A phenylalanine on a strand of the target, near a pair of tryptophans, marks a largely hydrophobic site with arginines around it. The target is an acetoacetate decarboxylase family protein from an Anaerolineae bacterium, and the binder is a 67-residue minibinder. Nothing here was tested at the bench: structures and effects on binding are all model predictions.

Target sequence: MKAAPHSETQIAPPPWKLHGDGLVLLYRFSSSFVQTQGFVSPDMGQFLGGLGAIMLVDYQDSGVGSYHELLFIPGRFELAGKKAHSISKIYVSTQASLASGRANWGIPKEHAEFQRTFEGDTQQWRVSSGQRDIFRVSYTPGRVAFRVWTWPFFAPLIQHLDGQTFVTRITGHGVCKLARVDDLQVDPACFPDVAGIQPIGVIRASRFHITFPVPRLV

Starting binder: MTIAELLDELIIHLMKLTKRLVKRAVDSGSERVIKESEVEITYKLFMSFAKFAAGETLEDIYAFADS

Predicted complex (target, then binder):
């Protein structure tokens, strides 16, 4: 029997159902910050402002199994007649997630190593490439949980990659707690340096479930 | 106001409301208050989106969500 010729680069097609937990930092970024540090490119369209975010996610299951993710959404962009959110910088812990995310949804994933630690009530992420730290955060969730039945954050996404434009309406739900960021450090060569910017809110999400559907090509 | 701008403003207001309701629950020492607040937050978010789909202003949507 013949082995599949493309096992190392095989794309896991949409839709994906994913579950896990993570950290969401919500911001309203200035145009100046986004233009100078946001890793935006002309093919993303015109930056419009709006709600932005950083997310750190421990996907415990997905279309490609478990992986970790760090992403940055500057806000909304005008592209292909839509005023939607886009990801400009994103790291993932596995090649399988990298390849499928780029092919399925035009999400410009790069590879990094992730380390997550827990010390009492405090949680920490370290994102690195080789010996170089990209992003570090230490945070402490509050004790009070609340449920979010509709995940309105950052849907739809619009992404342009390799001559294609993808529109993806993400859905989901989960359990959230407010959190306090205790420390945050960024290498500005690798990720937008948000260390001096006050977030609108910080949410620790747990037991979340999201769906990345078949995208619409525009 | 565009639909995109309204959605972002609704999320920001939802965050402000959530902070207030969590503070109330912590101050009262009752997890039951949080469960009632979850229902209220979900209801207000849902009703605000319903008014948004009907073309109401952000101010009207927020006032409706508080009723």
């Amino acid at each position: 029997m013949k082995a599949a010729p493309h096992s190392e680069t095989q794309i896991a097609p949409p839709p994906w159902k994913l579950h896990g937990d993570g950290l969401v930092l919500l911001y309203r970024f200035s145009s100046s910050f986004v233009q100078t540090q946001g890793f935006v490119s002309p093919d993303m369209g015109q930056f419009l402002g709006g709600l932005g975010a950083i997310m750190l996610v421990d996907y415990q299951d997905s279309g490609v199994g478990s992986y970790h993710e760090l992403l940055f959404i500057p806000g909304r962009f005008e592209l292909a007649g839509k005023k939607a959110h886009s990801i400009s910088k994103i790291y993932v812990s596995t090649q399988a997630s990298l390849a499928s995310g780029r092919a399925n949804w035009g999400i410009p994933k790069e590879h990094a190593e992730f380390q997550r630690t827990f010390e009492g009530d405090t949680q920490q992420w370290r994102v690195s490439s080789g010996q170089r730290d990209i992003f570090r955060v230490s945070y402490t969730p509050g004790r009070v949980a609340f449920r979010v039945w509709t995940w309105p954050f950052f849907a739809p996404l619009i992404q342009h990659l390799d001559g294609q434009t993808f529109v993806t309406r993400i859905t989901g739900h989960g359990v959230c707690k407010l959190a306090r960021v205790d420390d945050l450090q960024v290498d500005p060569a690798c990720f937008p340096d948000v260390a001096g910017i006050q977030p609108i809110g910080v949410i620790r999400a747990s037991r979340f479930h999201i769906t990345f559907p078949v995208p619409r090509l525009v | 106001m565009t639909i995109a701008e309204l959605l972002d403003e609704l999320i920001i207001h939802l965050m402000k409301l959530t902070k207030r309701l969590v503070k109330r629950a912590v101050d009262s020492g009752s997890e039951r208050v949080i469960k009632e607040s979850e229902v209220e937050i979900t209801y207000k978010l849902f009703m605000s989106f319903a008014k948004f789909a009907a073309g109401e202003t952000l101010e009207d949507i927020y006032a409706f969500a508080d009723s």

Initially, the binder's first helix makes the contacts. Its Ile11, Ile12, Met15, Thr18 and Val22 cover a patch that includes the target's Leu51, Phe146, Leu178 and Ile200, while its Asp8 and Glu9 form salt bridges with target Arg76 and Arg28. Each mutant is compared with the template, the best design up to that point.

## Mutant 1: both helices

With p.Ala4Asp/p.Lys19Gln/p.Glu38Ile/p.Thr42Trp, predicted affinity rises sharply. Asp4 keeps alanine's contact with target Arg76 and adds a backbone hydrogen bond. Gln19 preserves lysine's hydrogen bond to the target's Ile200 backbone and also reaches Leu178. On the second helix, previously without steady contact, Ile38 grazes target Val144 and Ala145, and Trp42 lies against Arg147.

The pose shifts, bringing binder Ile41 and Leu45 onto target Phe146. Engaging a second helix plausibly helps, but no single change can take the credit. This mutant becomes the template.

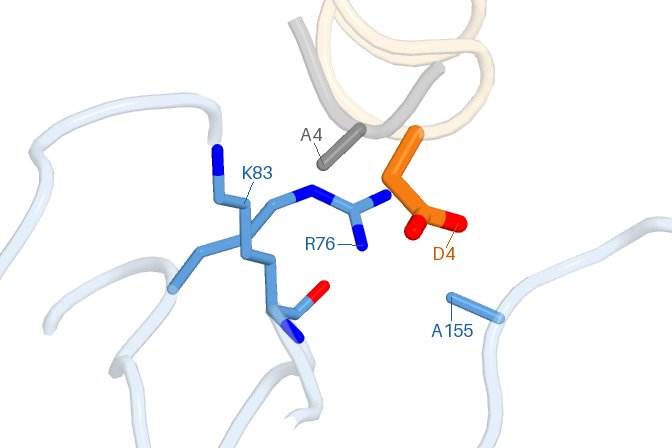
Binder p.Ala4Asp near target Arg76, Lys83 and Ala155, with the old side chain gray, the new one orange and target residues blue. Throughout, dashed lines are the polar contacts of just the one model drawn; some don't hold up in repeat predictions, and the text doesn't count them.

## Mutant 2: position 49

p.Phe49Tyr underperforms badly in silico. On the second helix, Phe49 rests against target Trp151, whereas tyrosine only brushes Ala155 and Arg169. The binder moves, and its Ile41 and Leu45 leave target Phe146. The added hydroxyl may be hard to accommodate in this nonpolar setting. The template stands.

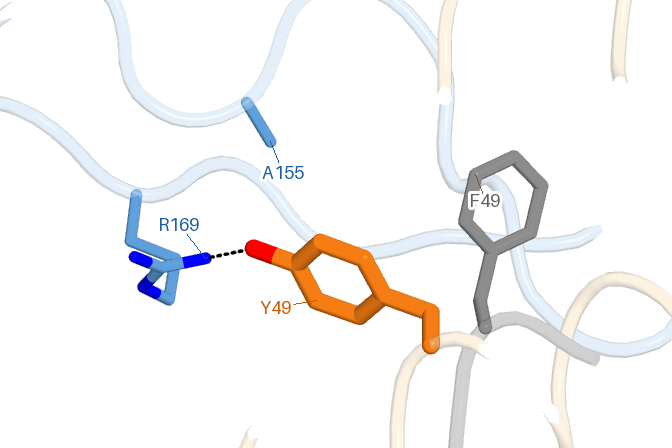
p.Phe49Tyr near target Ala155 and Arg169, with the old binder laid onto the new pose.

## Mutant 3: position 38

Predicted affinity rises when p.Ile38Glu restores the original residue. Isoleucine only skims target Val144 and Ala145; glutamate settles against both and hydrogen-bonds to the Ala145 backbone. An available backbone group probably rewards a polar partner, something isoleucine's side chain cannot be. A winning combination can thus contain a change worth undoing. Glu38 joins the template.

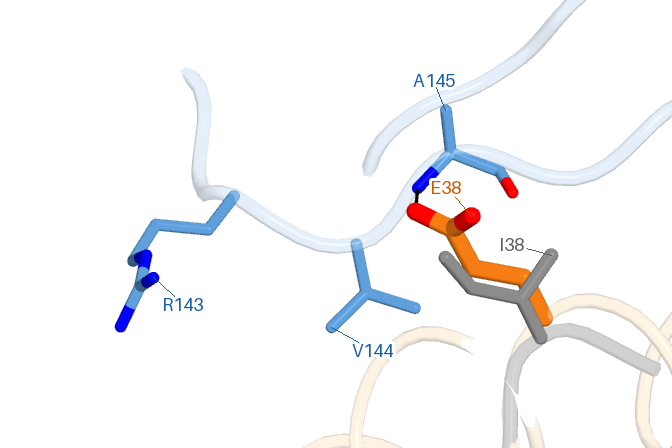
p.Ile38Glu beside target Arg143, Val144 and Ala145.

## Mutant 4: positions 41 and 49

For p.Ile41Glu/p.Phe49Leu, predicted affinity falls steeply. In the template, Ile41 contacts target Phe146 and Phe49 contacts Pro152, but the mutant cannot be placed reliably. A charge facing an aromatic ring could be responsible, as could the loss of the binder's own ring. Neither change is kept.

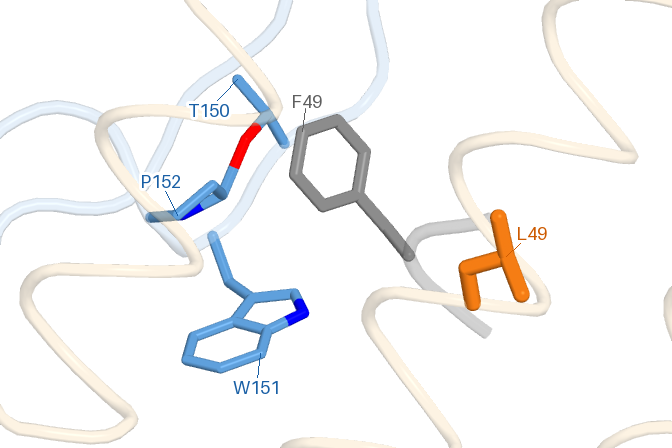
p.Phe49Leu near target Thr150, Trp151 and Pro152, with the mutant laid onto the earlier pose.

## Mutant 5: position 12

On its own, p.Ile12Gly underperforms by a wide margin in silico. Ile12, on the first helix, spans target Leu51 and Ile200; with glycine, the model finds no convincing binding mode. Glycine removes that hydrophobic bridge and tends to destabilize helices, and either effect could matter. Ile12 stays.

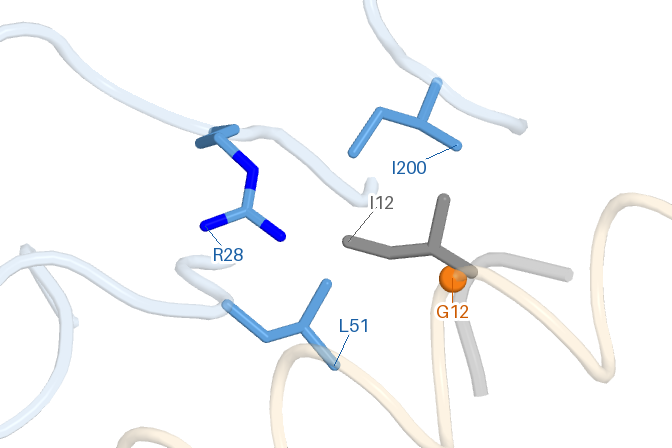
p.Ile12Gly near target Arg28, Leu51 and Ile200, with the mutant laid onto the earlier pose.

## Mutant 6: positions 7, 12, 34 and 52

p.Leu7Gln/p.Ile12Met/p.Ile34Lys/p.Phe52Leu brings a large fall in predicted affinity. In the template, Leu7 touches target Pro152, Ile12 meets Leu51 and Ile200, Ile34 lightly meets Arg143 and Val144, and Phe52 has no steady partner. The mutant's placement is too uncertain to give new contacts. Polar glutamine at a nonpolar contact and lysine near an arginine are both suspects, and the set is discarded.

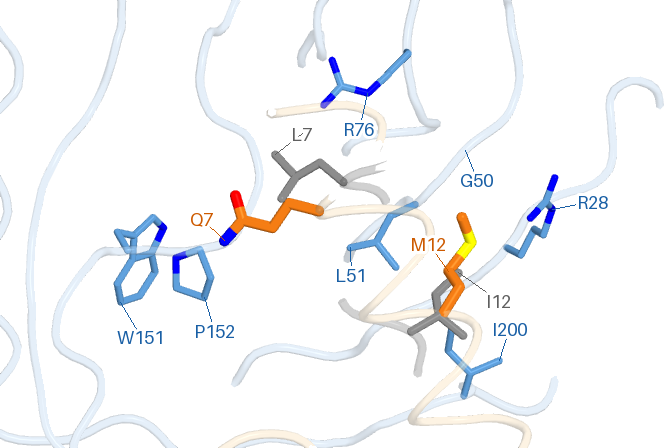
p.Ile12Met/p.Leu7Gln with target residues including Leu51, Trp151, Pro152 and Ile200.

## Mutant 7: positions 12 and 19

The pair p.Ile12Tyr/p.Gln19Val heavily underperforms the template in silico. No dependable pose emerges. Tyrosine may be too bulky for isoleucine's place against target Leu51 and Ile200, while valine's side chain cannot replace the hydrogen bond from Gln19 to the Ile200 backbone. Both changes are dropped.

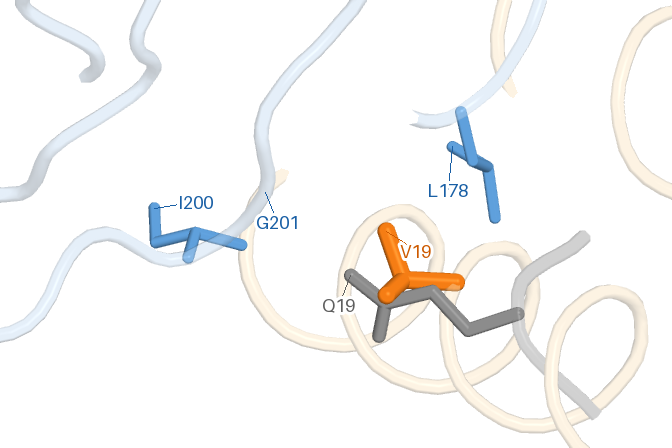
p.Gln19Val beside target Leu178, Ile200 and Gly201.

## Mutant 8: positions 12 and 52

Predicted affinity falls a long way with p.Ile12Phe/p.Phe52Pro. The docking is again unresolved. A ring may crowd target Leu51 and Ile200, but proline could also disrupt the second helix, even though the Phe52 it replaces has no steady target contact. The template is unchanged.

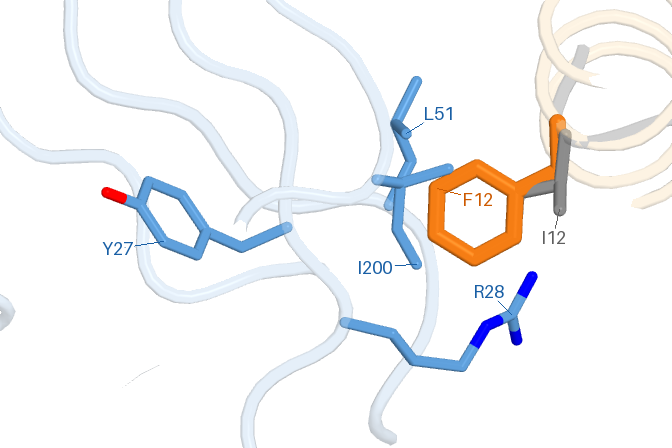
p.Ile12Phe among target Tyr27, Arg28, Leu51 and Ile200.

## Mutant 9: positions 42 and 50

p.Trp42Thr/p.Ala50Gln outperforms the template in silico. Trp42 leans on target Arg147 and Trp149; the restored threonine keeps the Trp149 contact and hydrogen-bonds to the Arg147 backbone. Gln50 reaches target Trp151, where alanine had no steady contact.

Binder Leu7, Phe49 and Phe52 also gain contact with target Phe153, while the amino-terminal end loses contacts with Lys83 and Arg76, including an Asp4 salt bridge. Closer packing around the aromatic loop may outweigh those losses, though the two changes are not separated. Both enter the template.

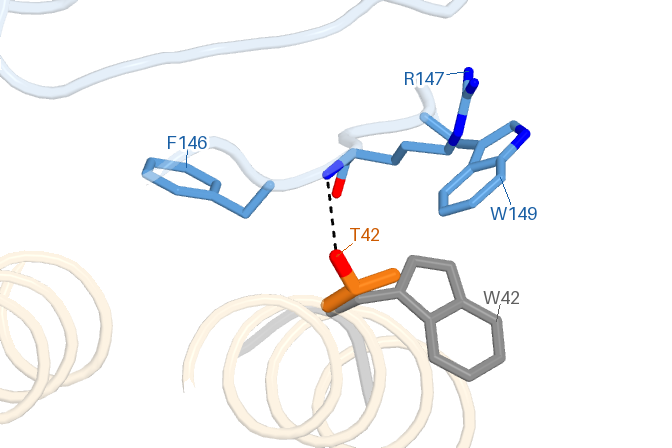
p.Trp42Thr next to target Phe146, Arg147 and Trp149.

## Mutant 10: position 41

Predicted affinity falls with p.Ile41Met. Methionine keeps isoleucine's contact with target Phe146 and adds Val144, so the contacts do not explain the loss. Its greater flexibility might carry a cost. Ile41 is retained.

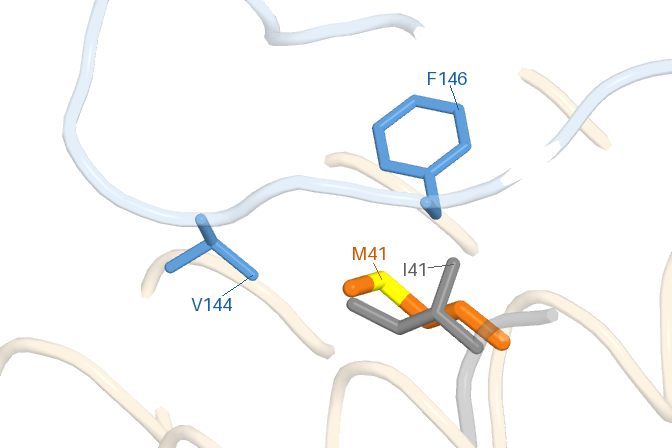
p.Ile41Met against target Val144 and Phe146.

## Mutant 11: position 25

p.Ala25Ile underperforms in silico. On the first helix, isoleucine makes only the same glancing contact with target Val144 as alanine. Binder Asp8 regains packing with target Arg76, but Leu7, Phe49 and Phe52 all lose Phe153. Extra bulk may subtly disturb how the helices sit, so alanine remains.

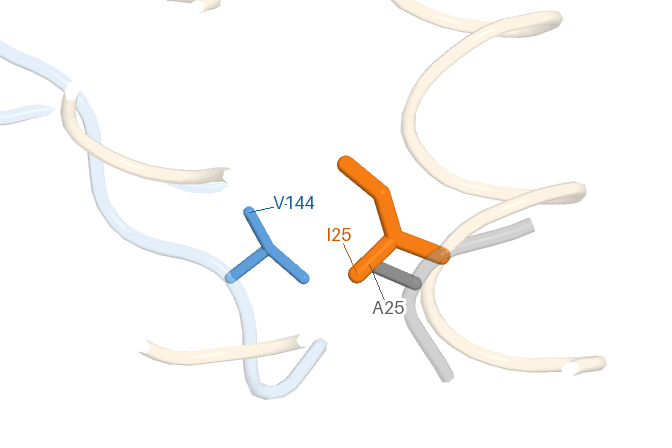
p.Ala25Ile near target Val144.

## Mutant 12: positions 4, 12, 42 and 45

Combining p.Asp4Tyr/p.Ile12Val/p.Thr42Tyr/p.Leu45Trp lowers predicted affinity. Tyr4 adds target Ala155 to the Arg76 contact, and Val12 still reaches Leu51 and Ile200. Tyr42 contacts Arg147 and Trp149 but lacks threonine's backbone hydrogen bond, and Trp45 only grazes Phe146, where leucine sat firmly.

Binder Leu7 also loses target Phe153, and Met15 loses Ile200. The larger rings seem to fit less well, although the blame cannot be divided. None of these changes carries forward.

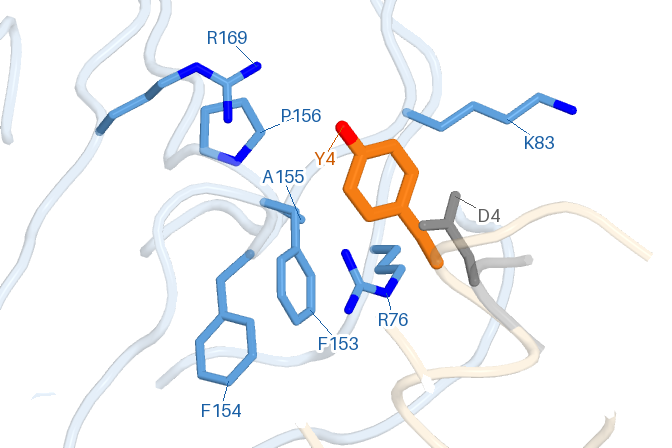
p.Asp4Tyr with target residues including Arg76, Lys83 and Ala155.

## Mutant 13: position 25 again

The template outperforms p.Ala25Met in silico. Methionine, like alanine, scarcely reaches target Val144. As with isoleucine, binder Asp8 gains packing with Arg76 while Leu7, Phe49 and Phe52 part from Phe153. The same pattern from a branched and a flexible side chain suggests that size is the problem. Ala25 stays.

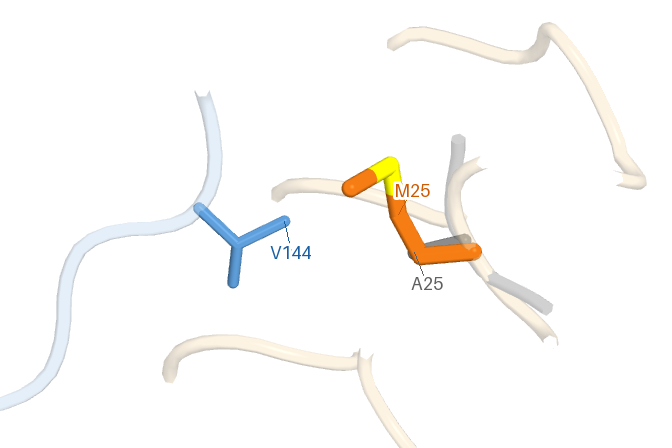
p.Ala25Met near target Val144.

## Mutant 14: positions 2, 7, 22 and 41

A large fall in predicted affinity follows p.Thr2Val/p.Leu7Phe/p.Val22Phe/p.Ile41Val. Position 2 has no steady partner either way. Phe7 keeps target Phe153 but loses Phe154, Phe22 adds Phe146 to valine's contacts with Val144 and Leu178, and Val41 still meets Phe146.

Despite gains elsewhere, binder Phe52 and Ala53 come away from target Phe153. Weaker coverage of that loop may contribute, but the contacts hardly account for so large a drop. The template holds.

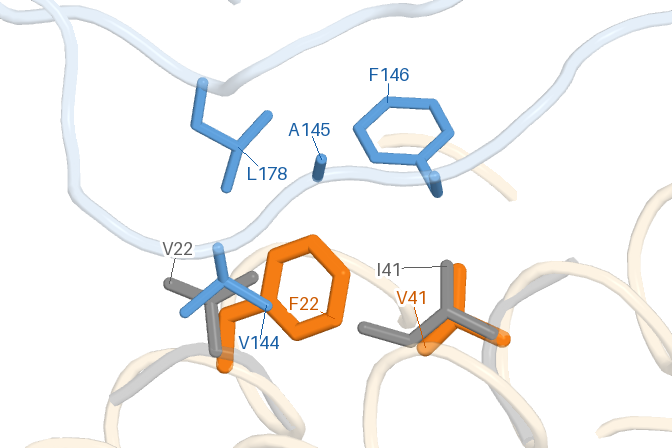
p.Val22Phe/p.Ile41Val around target Val144, Ala145, Phe146 and Leu178.

## Mutant 15: positions 7 and 38

p.Leu7Tyr/p.Glu38Val underperforms in silico. Tyr7 keeps target Phe154 but trades Phe153 for Ala155, and binder Phe49, Phe52 and Ala53 lose Phe153 too. Val38 still touches target Ala145, without glutamate's backbone hydrogen bond or Val144 contact. Either set of losses could explain the result, and neither change is adopted.

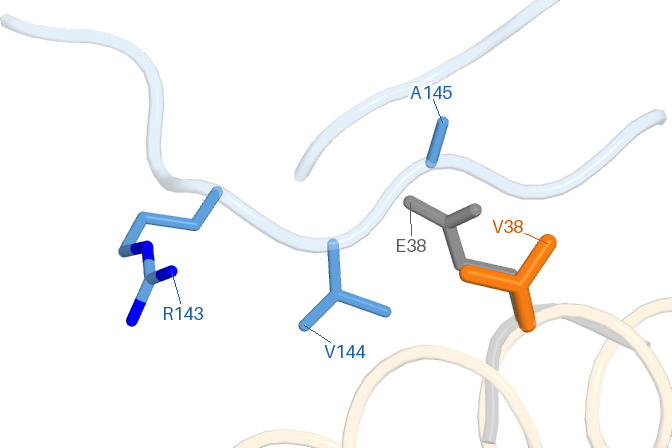
p.Glu38Val beside target Arg143, Val144 and Ala145.

## The resulting design

Mutant 9 is the best overall, far outperforming the start in silico with a confidently modelled interface. Because positions 38 and 42 revert, its net changes are p.Ala4Asp/p.Lys19Gln/p.Ala50Gln.

Final binder: MTIDELLDELIIHLMKLTQRLVKRAVDSGSERVIKESEVEITYKLFMSFQKFAAGETLEDIYAFADS

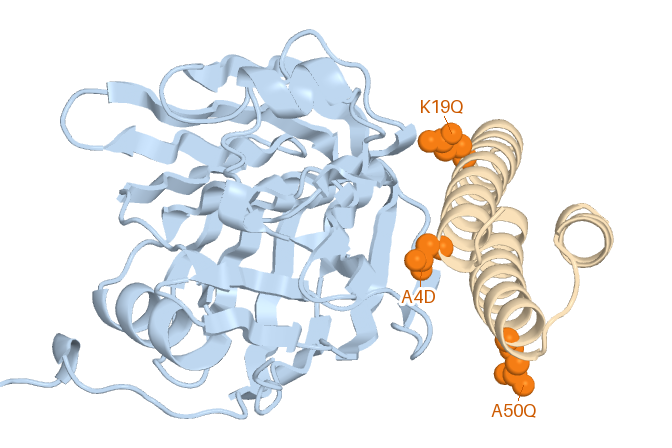
The final complex, with the target pale blue, the binder pale orange and side chains that differ from the start as orange spheres.

## What the target wants

The predictions favor two helices sharing a hydrophobic surface. On the first, binder position 12 suits a branched aliphatic residue against target Leu51 and Ile200, preferably isoleucine. On the second, Ile41 and Leu45 cover target Phe146. The target's aromatic loop, from Trp151 to Phe154, is best served by binder Leu7, Phe49 and Phe52, with Gln50 at Trp151.

Polar side chains are favored where the target offers backbone: binder Gln19 at Ile200, Glu38 at Ala145 and Thr42 at Arg147. Binder Asp8, Glu9 and Glu31 complement target Arg76, Arg28 and Arg143, though these salt bridges are never tested directly.

The clearest things to avoid are glycine at binder position 12, tyrosine at 49, methionine at 41 and extra bulk at 25. Aromatic replacements at 7, 12, 22 and 45 appear only in losing combinations, so they warrant more tentative caution. Here the predictions reward a close fit and backbone hydrogen bonds more consistently than larger side chains.